# Reading substitutions in a minibinder against cytoglobin

Target, cytoglobin: MEKVPGEMEIERRERSEELSEAERKAVQATWARLYANCEDVGVAILVRFFVNFPSAKQYFSQFKHMTEPLEMERSPQLRKHACRVMGALNTVVENLHDPEKVSSVLALVGKAHALKHKVEPVYFKILSGVILEVIAEEFANDFPAETQRAWAKLRSLIYSHVTAAYKEVGWVQQVPNTTTPPATLPSSGP

Starting binder: SPEKAIAHFLMLLTLANLIAQADNGEDREELEELMEAFMRAVENGDEEGLEEFFRRFDEFFERNQ

Modelled complex:
Amino acid sequence: MEKVPGEMEIERRERSEELSEAERKAVQATWARLYANCEDVGVAILVRFFVNFPSAKQYFSQFKHMTEPLEMERSPQLRKHACRVMGALNTVVENLHDPEKVSSVLALVGKAHALKHKVEPVYFKILSGVILEVIAEEFANDFPAETQRAWAKLRSLIYSHVTAAYKEVGWVQQVPNTTTPPATLPSSGP
Amino acid sequence: SPEKAIAHFLMLLTLANLIAQADNGEDREELEELMEAFMRAVENGDEEGLEEFFRRFDEFFERNQ
Repeated sequence: MEKVPGEMEIERRERSEELSEAERKAVQATWARLYANCEDVGVAILVRFFVNFPSAKQYFSQFKHMTEPLEMERSPQLRKHACRVMGALNTVVENLHDPEKVSSVLALVGKAHALKHKVEPVYFKILSGVILEVIAEEFANDFPAETQRAWAKLRSLIYSHVTAAYKEVGWVQQVPNTTTPPATLPSSGP
Repeated sequence: SPEKAIAHFLMLLTLANLIAQADNGEDREELEELMEAFMRAVENGDEEGLEEFFRRFDEFFERNQ
């Protein structure tokens, strides 16, 4: 509302509303094409993460010794994990018509990160951006602007679910606030 | 750190999905325990705990294929 009040219909839809039926179908149709090749797409995502953030491999004992992208791409253990990640993403995409199911999975992830490990929610935004980059590359010449906008809207919607889960458990932004007191006053929700 | 965030993102999304799909309470409880063990091992830098987690996680999949 505040970002582009009464402006572009497309901009307003993308930022303020749930996905329309047409948007869900566009996402699901493009996703089905990716998922038909889920192992290779999932591998591309994992390798992109580990190339961009090599130290993250230390938490994956089965392939932490691997230094070359081609070695990672051929690893049966990494390929197995890639399929597991793609399966989780597939559940989210297949259930876009059921906001409660999507919300429950994302809330479990968000609450675990917020309560136990204090991971800033901005990292979900960064990581989902990497995933979208890989998806866009896989479709290079067949990714219409309207479909791209539907995916961007889905990413924003997922991020809002994650941030809502953070707020529900009382997580306080780690970036300093100038005059805001500790979380006990302004962020005490209900 | 971004490295911990990536580890959590990749594993917790998968574990949360499996918990949501679990057919029985025993599998759900085991998956929840695995999720906690992973998060604790990552937070503490517990290399031995990470090795144990992946062993148990892979055994879970072998049993439930």

All structures and outcomes here are computed predictions, and none has been tested experimentally.

## 1. T14V

Is there any binding benefit from T14V, in the binder's first helix?

Prediction: Yes, a benefit. Valine replaces threonine's hydroxyl with a methyl group, keeping contact with target R84 and adding V85. A nonpolar group probably suits that neighbour better, even though binder F54 and F57 lose touch with target H81. This mutant becomes the incumbent, the best design so far.

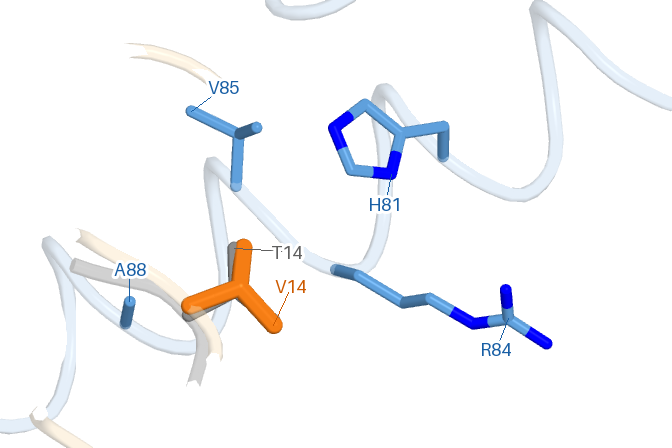
T14V beside target H81, R84, V85 and A88, with the old side chain gray, the new one orange and target residues blue. In every panel, a dashed line is a polar contact in that particular model; the discussion ignores those that don't recur across predictions.

## 2. L12A/V14I/A16K/D58G

Does L12A/V14I/A16K/D58G undermine what the incumbent does well?

Prediction: Yes, severely, and no reliable bound arrangement emerges. The substitutions trim the leucine against target H113, enlarge the valine against V85, put a charge by L108 and remove a salt bridge to R84. Any of these could contribute.

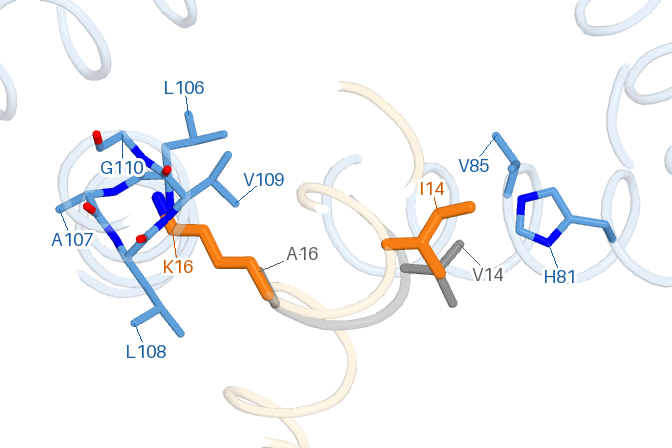
V14I and A16K overlaid on the earlier pose, near target H81, V85, L108 and V109.

## 3. E3P

Is complex formation favoured or disfavoured by E3P?

Prediction: Strongly disfavoured. Near the start of helix 1, proline keeps glutamate's contacts with target S55 and A56 and adds F53. However, binder I6 loses target F53 and A56, and binder L10 loses target L46. The rigid ring may disturb nearby packing in this particular sequence.

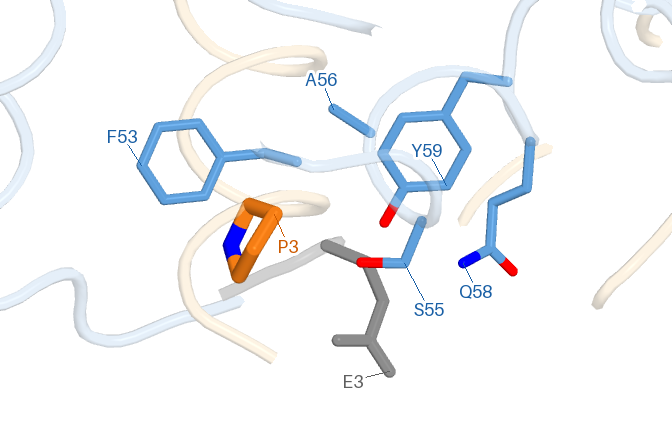
E3P with target F53, S55, A56, Q58 and Y59.

## 4. M11G

Would M11G strengthen the binder's grip?

Prediction: No, it greatly weakens it. Methionine rests against target H81, whereas glycine makes no lasting contact and the binder shifts. Both the lost side chain and glycine's tendency to loosen helices may matter.

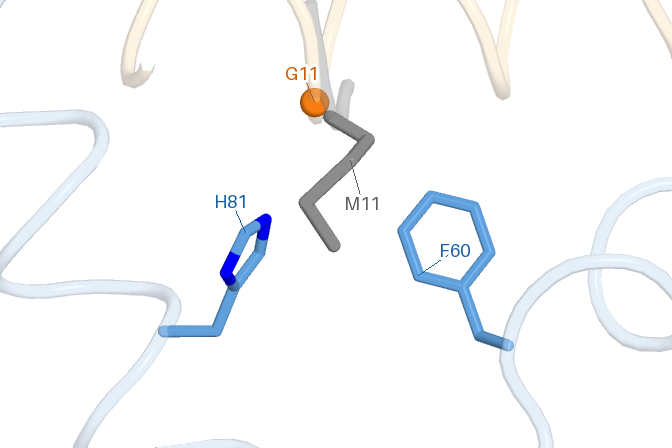
M11G beside target F60 and H81.

## 5. E3D/I6E/L10A/F54D

How would you characterise the impact of E3D/I6E/L10A/F54D on the bound state?

Prediction: It is heavily destabilised, and the binder cannot be placed with confidence. In the incumbent, I6, L10 and F54 cover a hydrophobic target surface that includes F49, F53 and F60. Acids and a small alanine probably cover it poorly, though their effects cannot be separated.

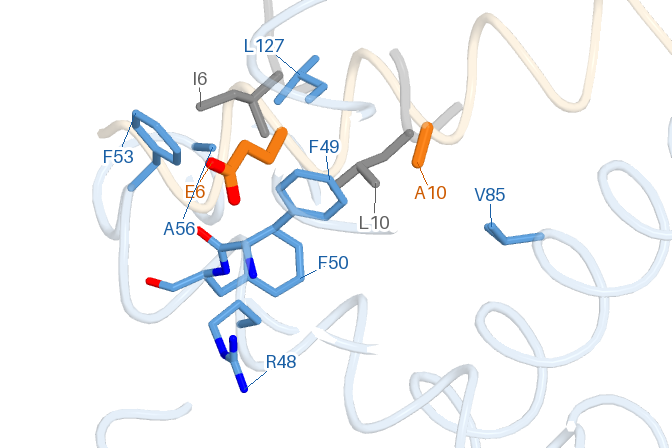
L10A and I6E overlaid on the earlier pose, near target F49, F50, F53 and L127.

## 6. E3T/L10Y/N17D/F54L

Can you tell whether E3T/L10Y/N17D/F54L damages the interface?

Prediction: Yes, binding likely suffers badly, leaving no dependable pose. Tyrosine may be too bulky or polar for leucine's place among target L46, F49, F50 and F60. Aspartate also brings a charge to where asparagine meets target A88 and T91.

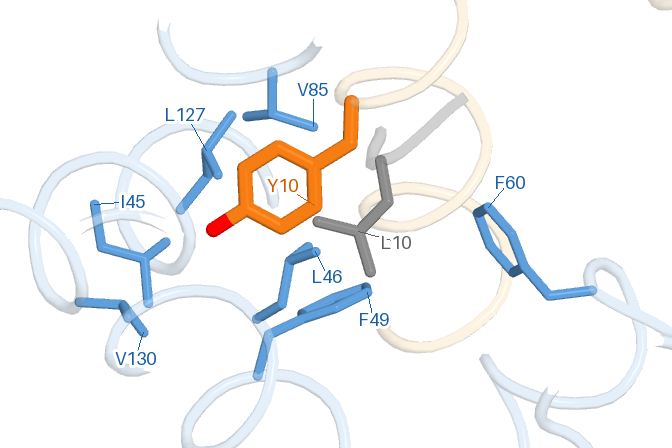
L10Y among target L46, F49, F60, V85 and L127.

## 7. A20F/F54H

Does any binding benefit come from A20F/F54H?

Prediction: Yes, binding improves. In helix 1, alanine only grazes target V105, while phenylalanine reaches T91, K101, S104 and V105, apparently filling unused space. In helix 3, histidine keeps the contact with target F60, adds Q62 and hydrogen-bonds to the backbone of Y59. Either substitution could drive the gain, and both are carried forward.

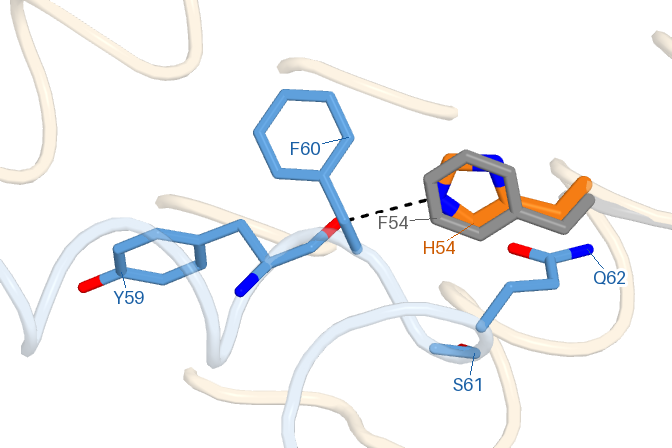
F54H beside target Y59, F60, S61 and Q62.

## 8. A7L

Does A7L undermine the new incumbent's hold on the target?

Prediction: Yes, substantially. Leucine meets target Y59 and F60 just as alanine does, but binder P2, I6 and H8 lose contacts while E3 and D58 gain some. This rearrangement suggests that there is little room for a larger side chain.

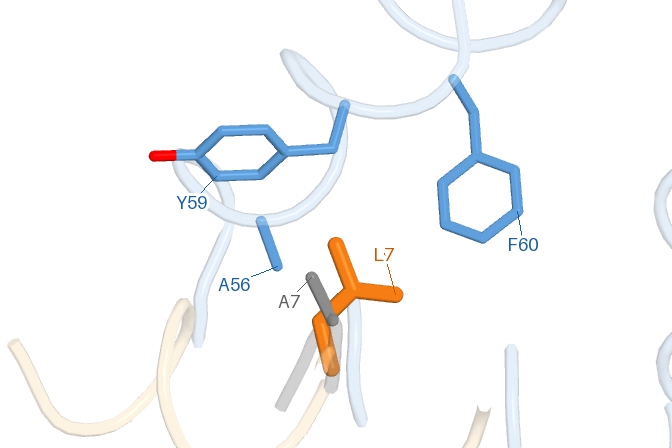
A7L with target A56, Y59 and F60.

## 9. F38L/E51Q

Does F38L/E51Q favour or disfavour complex formation?

Prediction: It strongly disfavours it. Binder F38, in helix 2, only brushes target Y59, and leucine loses even that. In helix 3, E51 skims target S61 and K64, and glutamine skims only K64. These faint contacts do not explain so large a drop. Indirect effects may contribute, since binder L10 and M11 lose their interactions with target H81.

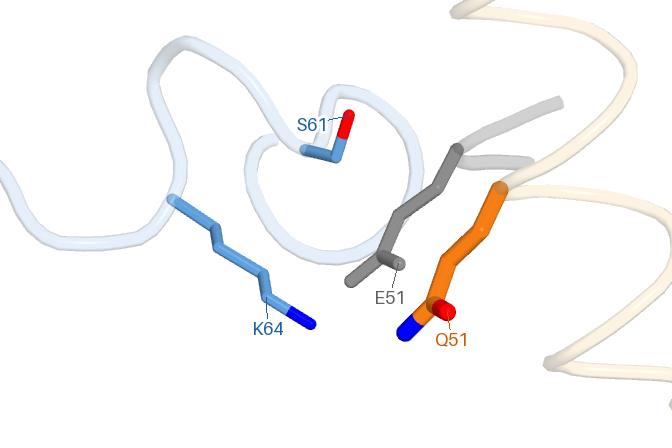
E51Q near target S61 and K64.

## 10. Q21N/V42A/E47T/E62D

Would Q21N/V42A/E47T/E62D tighten the grip on cytoglobin?

Prediction: No, it weakens it. Alanine at position 42 still touches target Y59, but the other substitutions give up a hydrogen bond to target T91 and salt bridges to K64 and K80. The shorter side chains probably lack the reach, and threonine also lacks the charge.

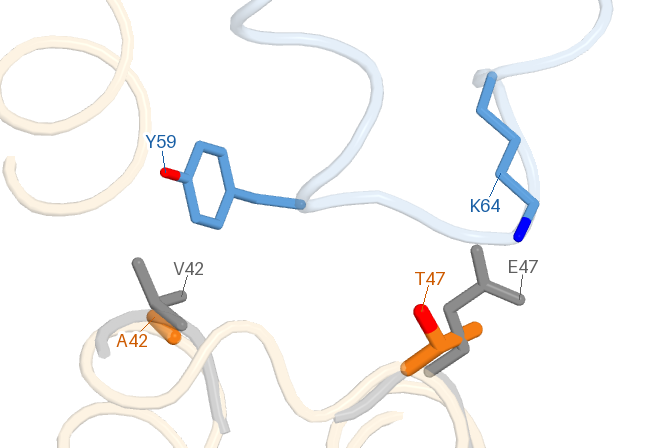
V42A and E47T with target Y59 and K64.

## 11. E3P/H8M/L13F/F57S

What does E3P/H8M/L13F/F57S do to the bound state?

Prediction: It stabilises it. Phenylalanine at position 13 keeps leucine's contacts with target A88 and L89 and adds V92, V105 and V109, plausibly filling a hydrophobic pocket. Methionine at position 8 retains target H113 and adds H117, while serine at position 57 gives up target R84.

All four pass into the incumbent, with none individually credited. E3P, unfavourable alone earlier, may be outweighed or better accommodated here.

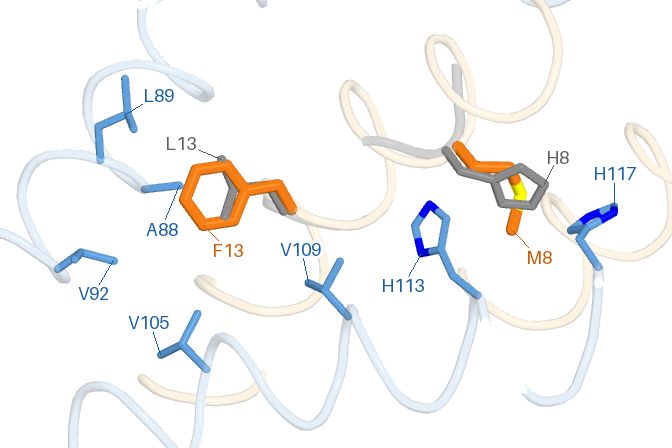
L13F and H8M among target A88, L89, V92, V105, V109, H113 and H117.

## 12. I6L

Would you expect I6L to damage the interface?

Prediction: Yes, binding likely suffers greatly. Leucine keeps target F49 and F53 but trades A56 and L127 for Y123 and I126. Binder F9 also changes partners, leaving target L127 and I131. The two side chains are the same size, so branching appears to matter.

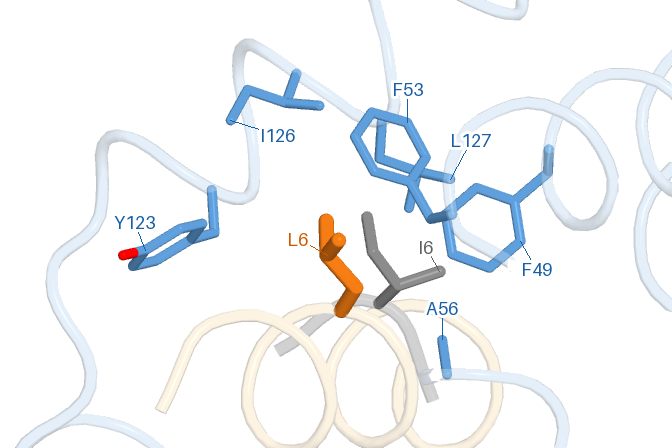
I6L among target F49, F53, A56, Y123, I126 and L127.

## 13. L12F/E36D/F38W/F61I

Is there a binding benefit from L12F/E36D/F38W/F61I?

Prediction: None, it is a large liability. Binder F12 adds target A112, W38 hydrogen-bonds to the backbone of target Y59, and I61 keeps target R84. However, the shorter D36 loses the salt bridge to target K116, and binder M8 leaves target H113 and H117. Such losses may outweigh the new contacts.

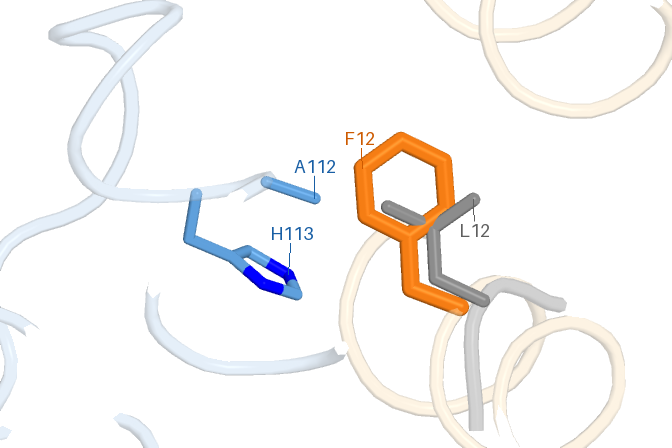
L12F beside target A112 and H113.

## 14. F9A/F13V/A16R/E36Y

Does F9A/F13V/A16R/E36Y undermine the incumbent or build on it?

Prediction: It undermines it severely, and the binder's placement becomes uncertain. The mutant removes the rings facing the target's hydrophobic patches around L127 and V92. It also puts a charge by target L108 and removes the acid paired with K116, so several causes are plausible.

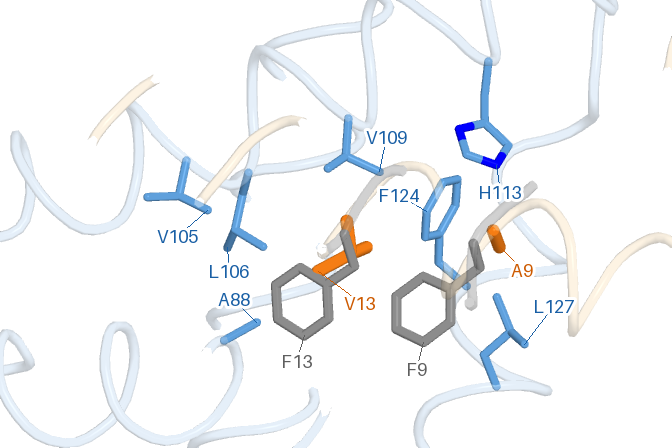
F13V and F9A overlaid on the earlier pose, near target A88, V105, V109, F124 and L127.

## 15. P3A/F9H/L50I/D58E

Is complex formation favoured or disfavoured by P3A/F9H/L50I/D58E?

Prediction: Disfavoured. Binder positions 3 and 50 keep their partners, and E58 gains a salt bridge to target R84. Histidine at position 9 hydrogen-bonds to target H113 and retains F124 and L127, but loses I131. Its polar ring may suit this greasy patch less well than phenylalanine.

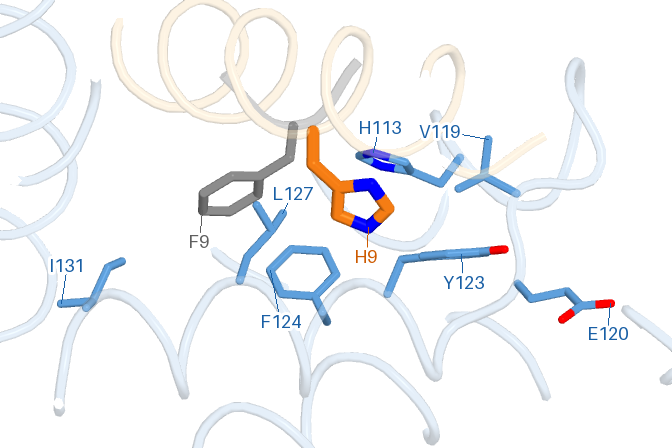
F9H among target H113, V119, Y123, F124, L127 and I131.

## 16. A7K

Would A7K strengthen how the binder grips the target?

Prediction: No, it weakens the grip drastically, and no convincing pose remains. Alanine tucks against target Y59 and F60, where lysine would add both length and charge. Since leucine also fares poorly here, size is the likely shared problem.

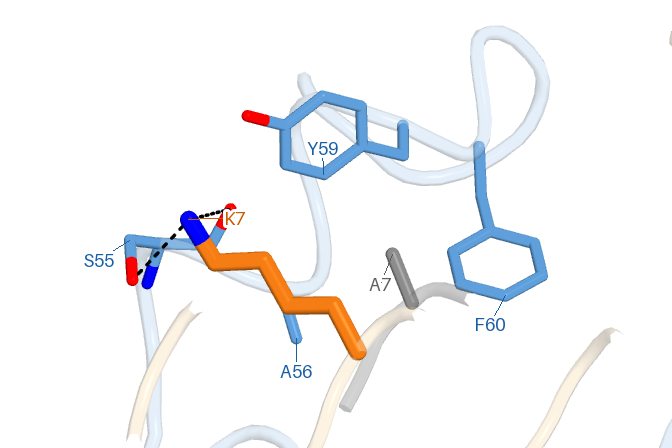
A7K near target S55, A56, Y59 and F60.

## 17. I6L/V42A

How would you describe the effect of I6L/V42A on the bound state?

Prediction: It is destabilised. Leucine again exchanges target A56 and L127 for Y123 and I126, while alanine keeps target Y59 but loses H117. The drop is milder than with I6L alone, for reasons the contacts leave unclear.

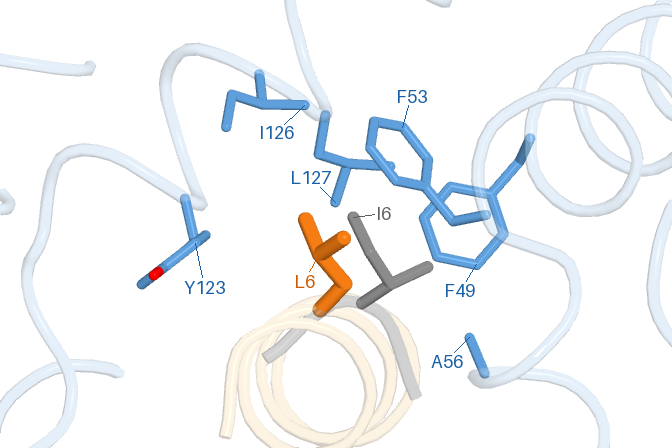
I6L, in the double mutant, with target F49, F53, A56, Y123, I126 and L127.

## What cytoglobin wants from a binder

The best design is mutant 11, which carries E3P/H8M/L13F/T14V/A20F/F54H/F57S relative to the start. Its interface is modelled with confidence, and it is predicted to be a far better binder than the starting design.

Final binder: SPPKAIAMFLMLFVLANLIFQADNGEDREELEELMEAFMRAVENGDEEGLEEFHRRSDEFFERNQ

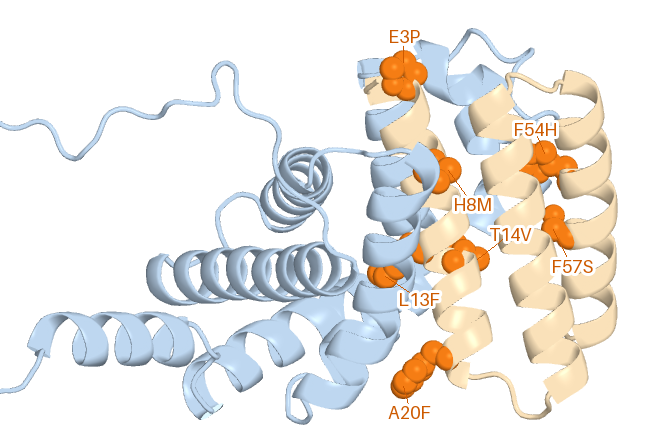
The final complex, with cytoglobin pale blue, the binder pale orange and side chains that differ from the start as orange spheres.

The predictions favour a largely hydrophobic first helix carrying the interface. They prefer isoleucine at position 6 against target F49, F53 and L127, a small alanine at 7 against Y59 and F60, and methionine over glycine at 11 against H81. At 14, valine beats threonine beside target V85.

Evidence from combined substitutions is less direct. It supports leucine at 10 in the target's aromatic cluster, and phenylalanines at 9, 13 and 20 against target L127, V92 and V105, respectively. Around this core, it favours hydrogen bonds from binder Q21 and H54, and glutamates at 36 and 47 that reach target K116 and K64.

The predictions argue against bulk at position 7, altered branching at 6, charges or cavities in the hydrophobic face, and shortening the polar side chains around its edge.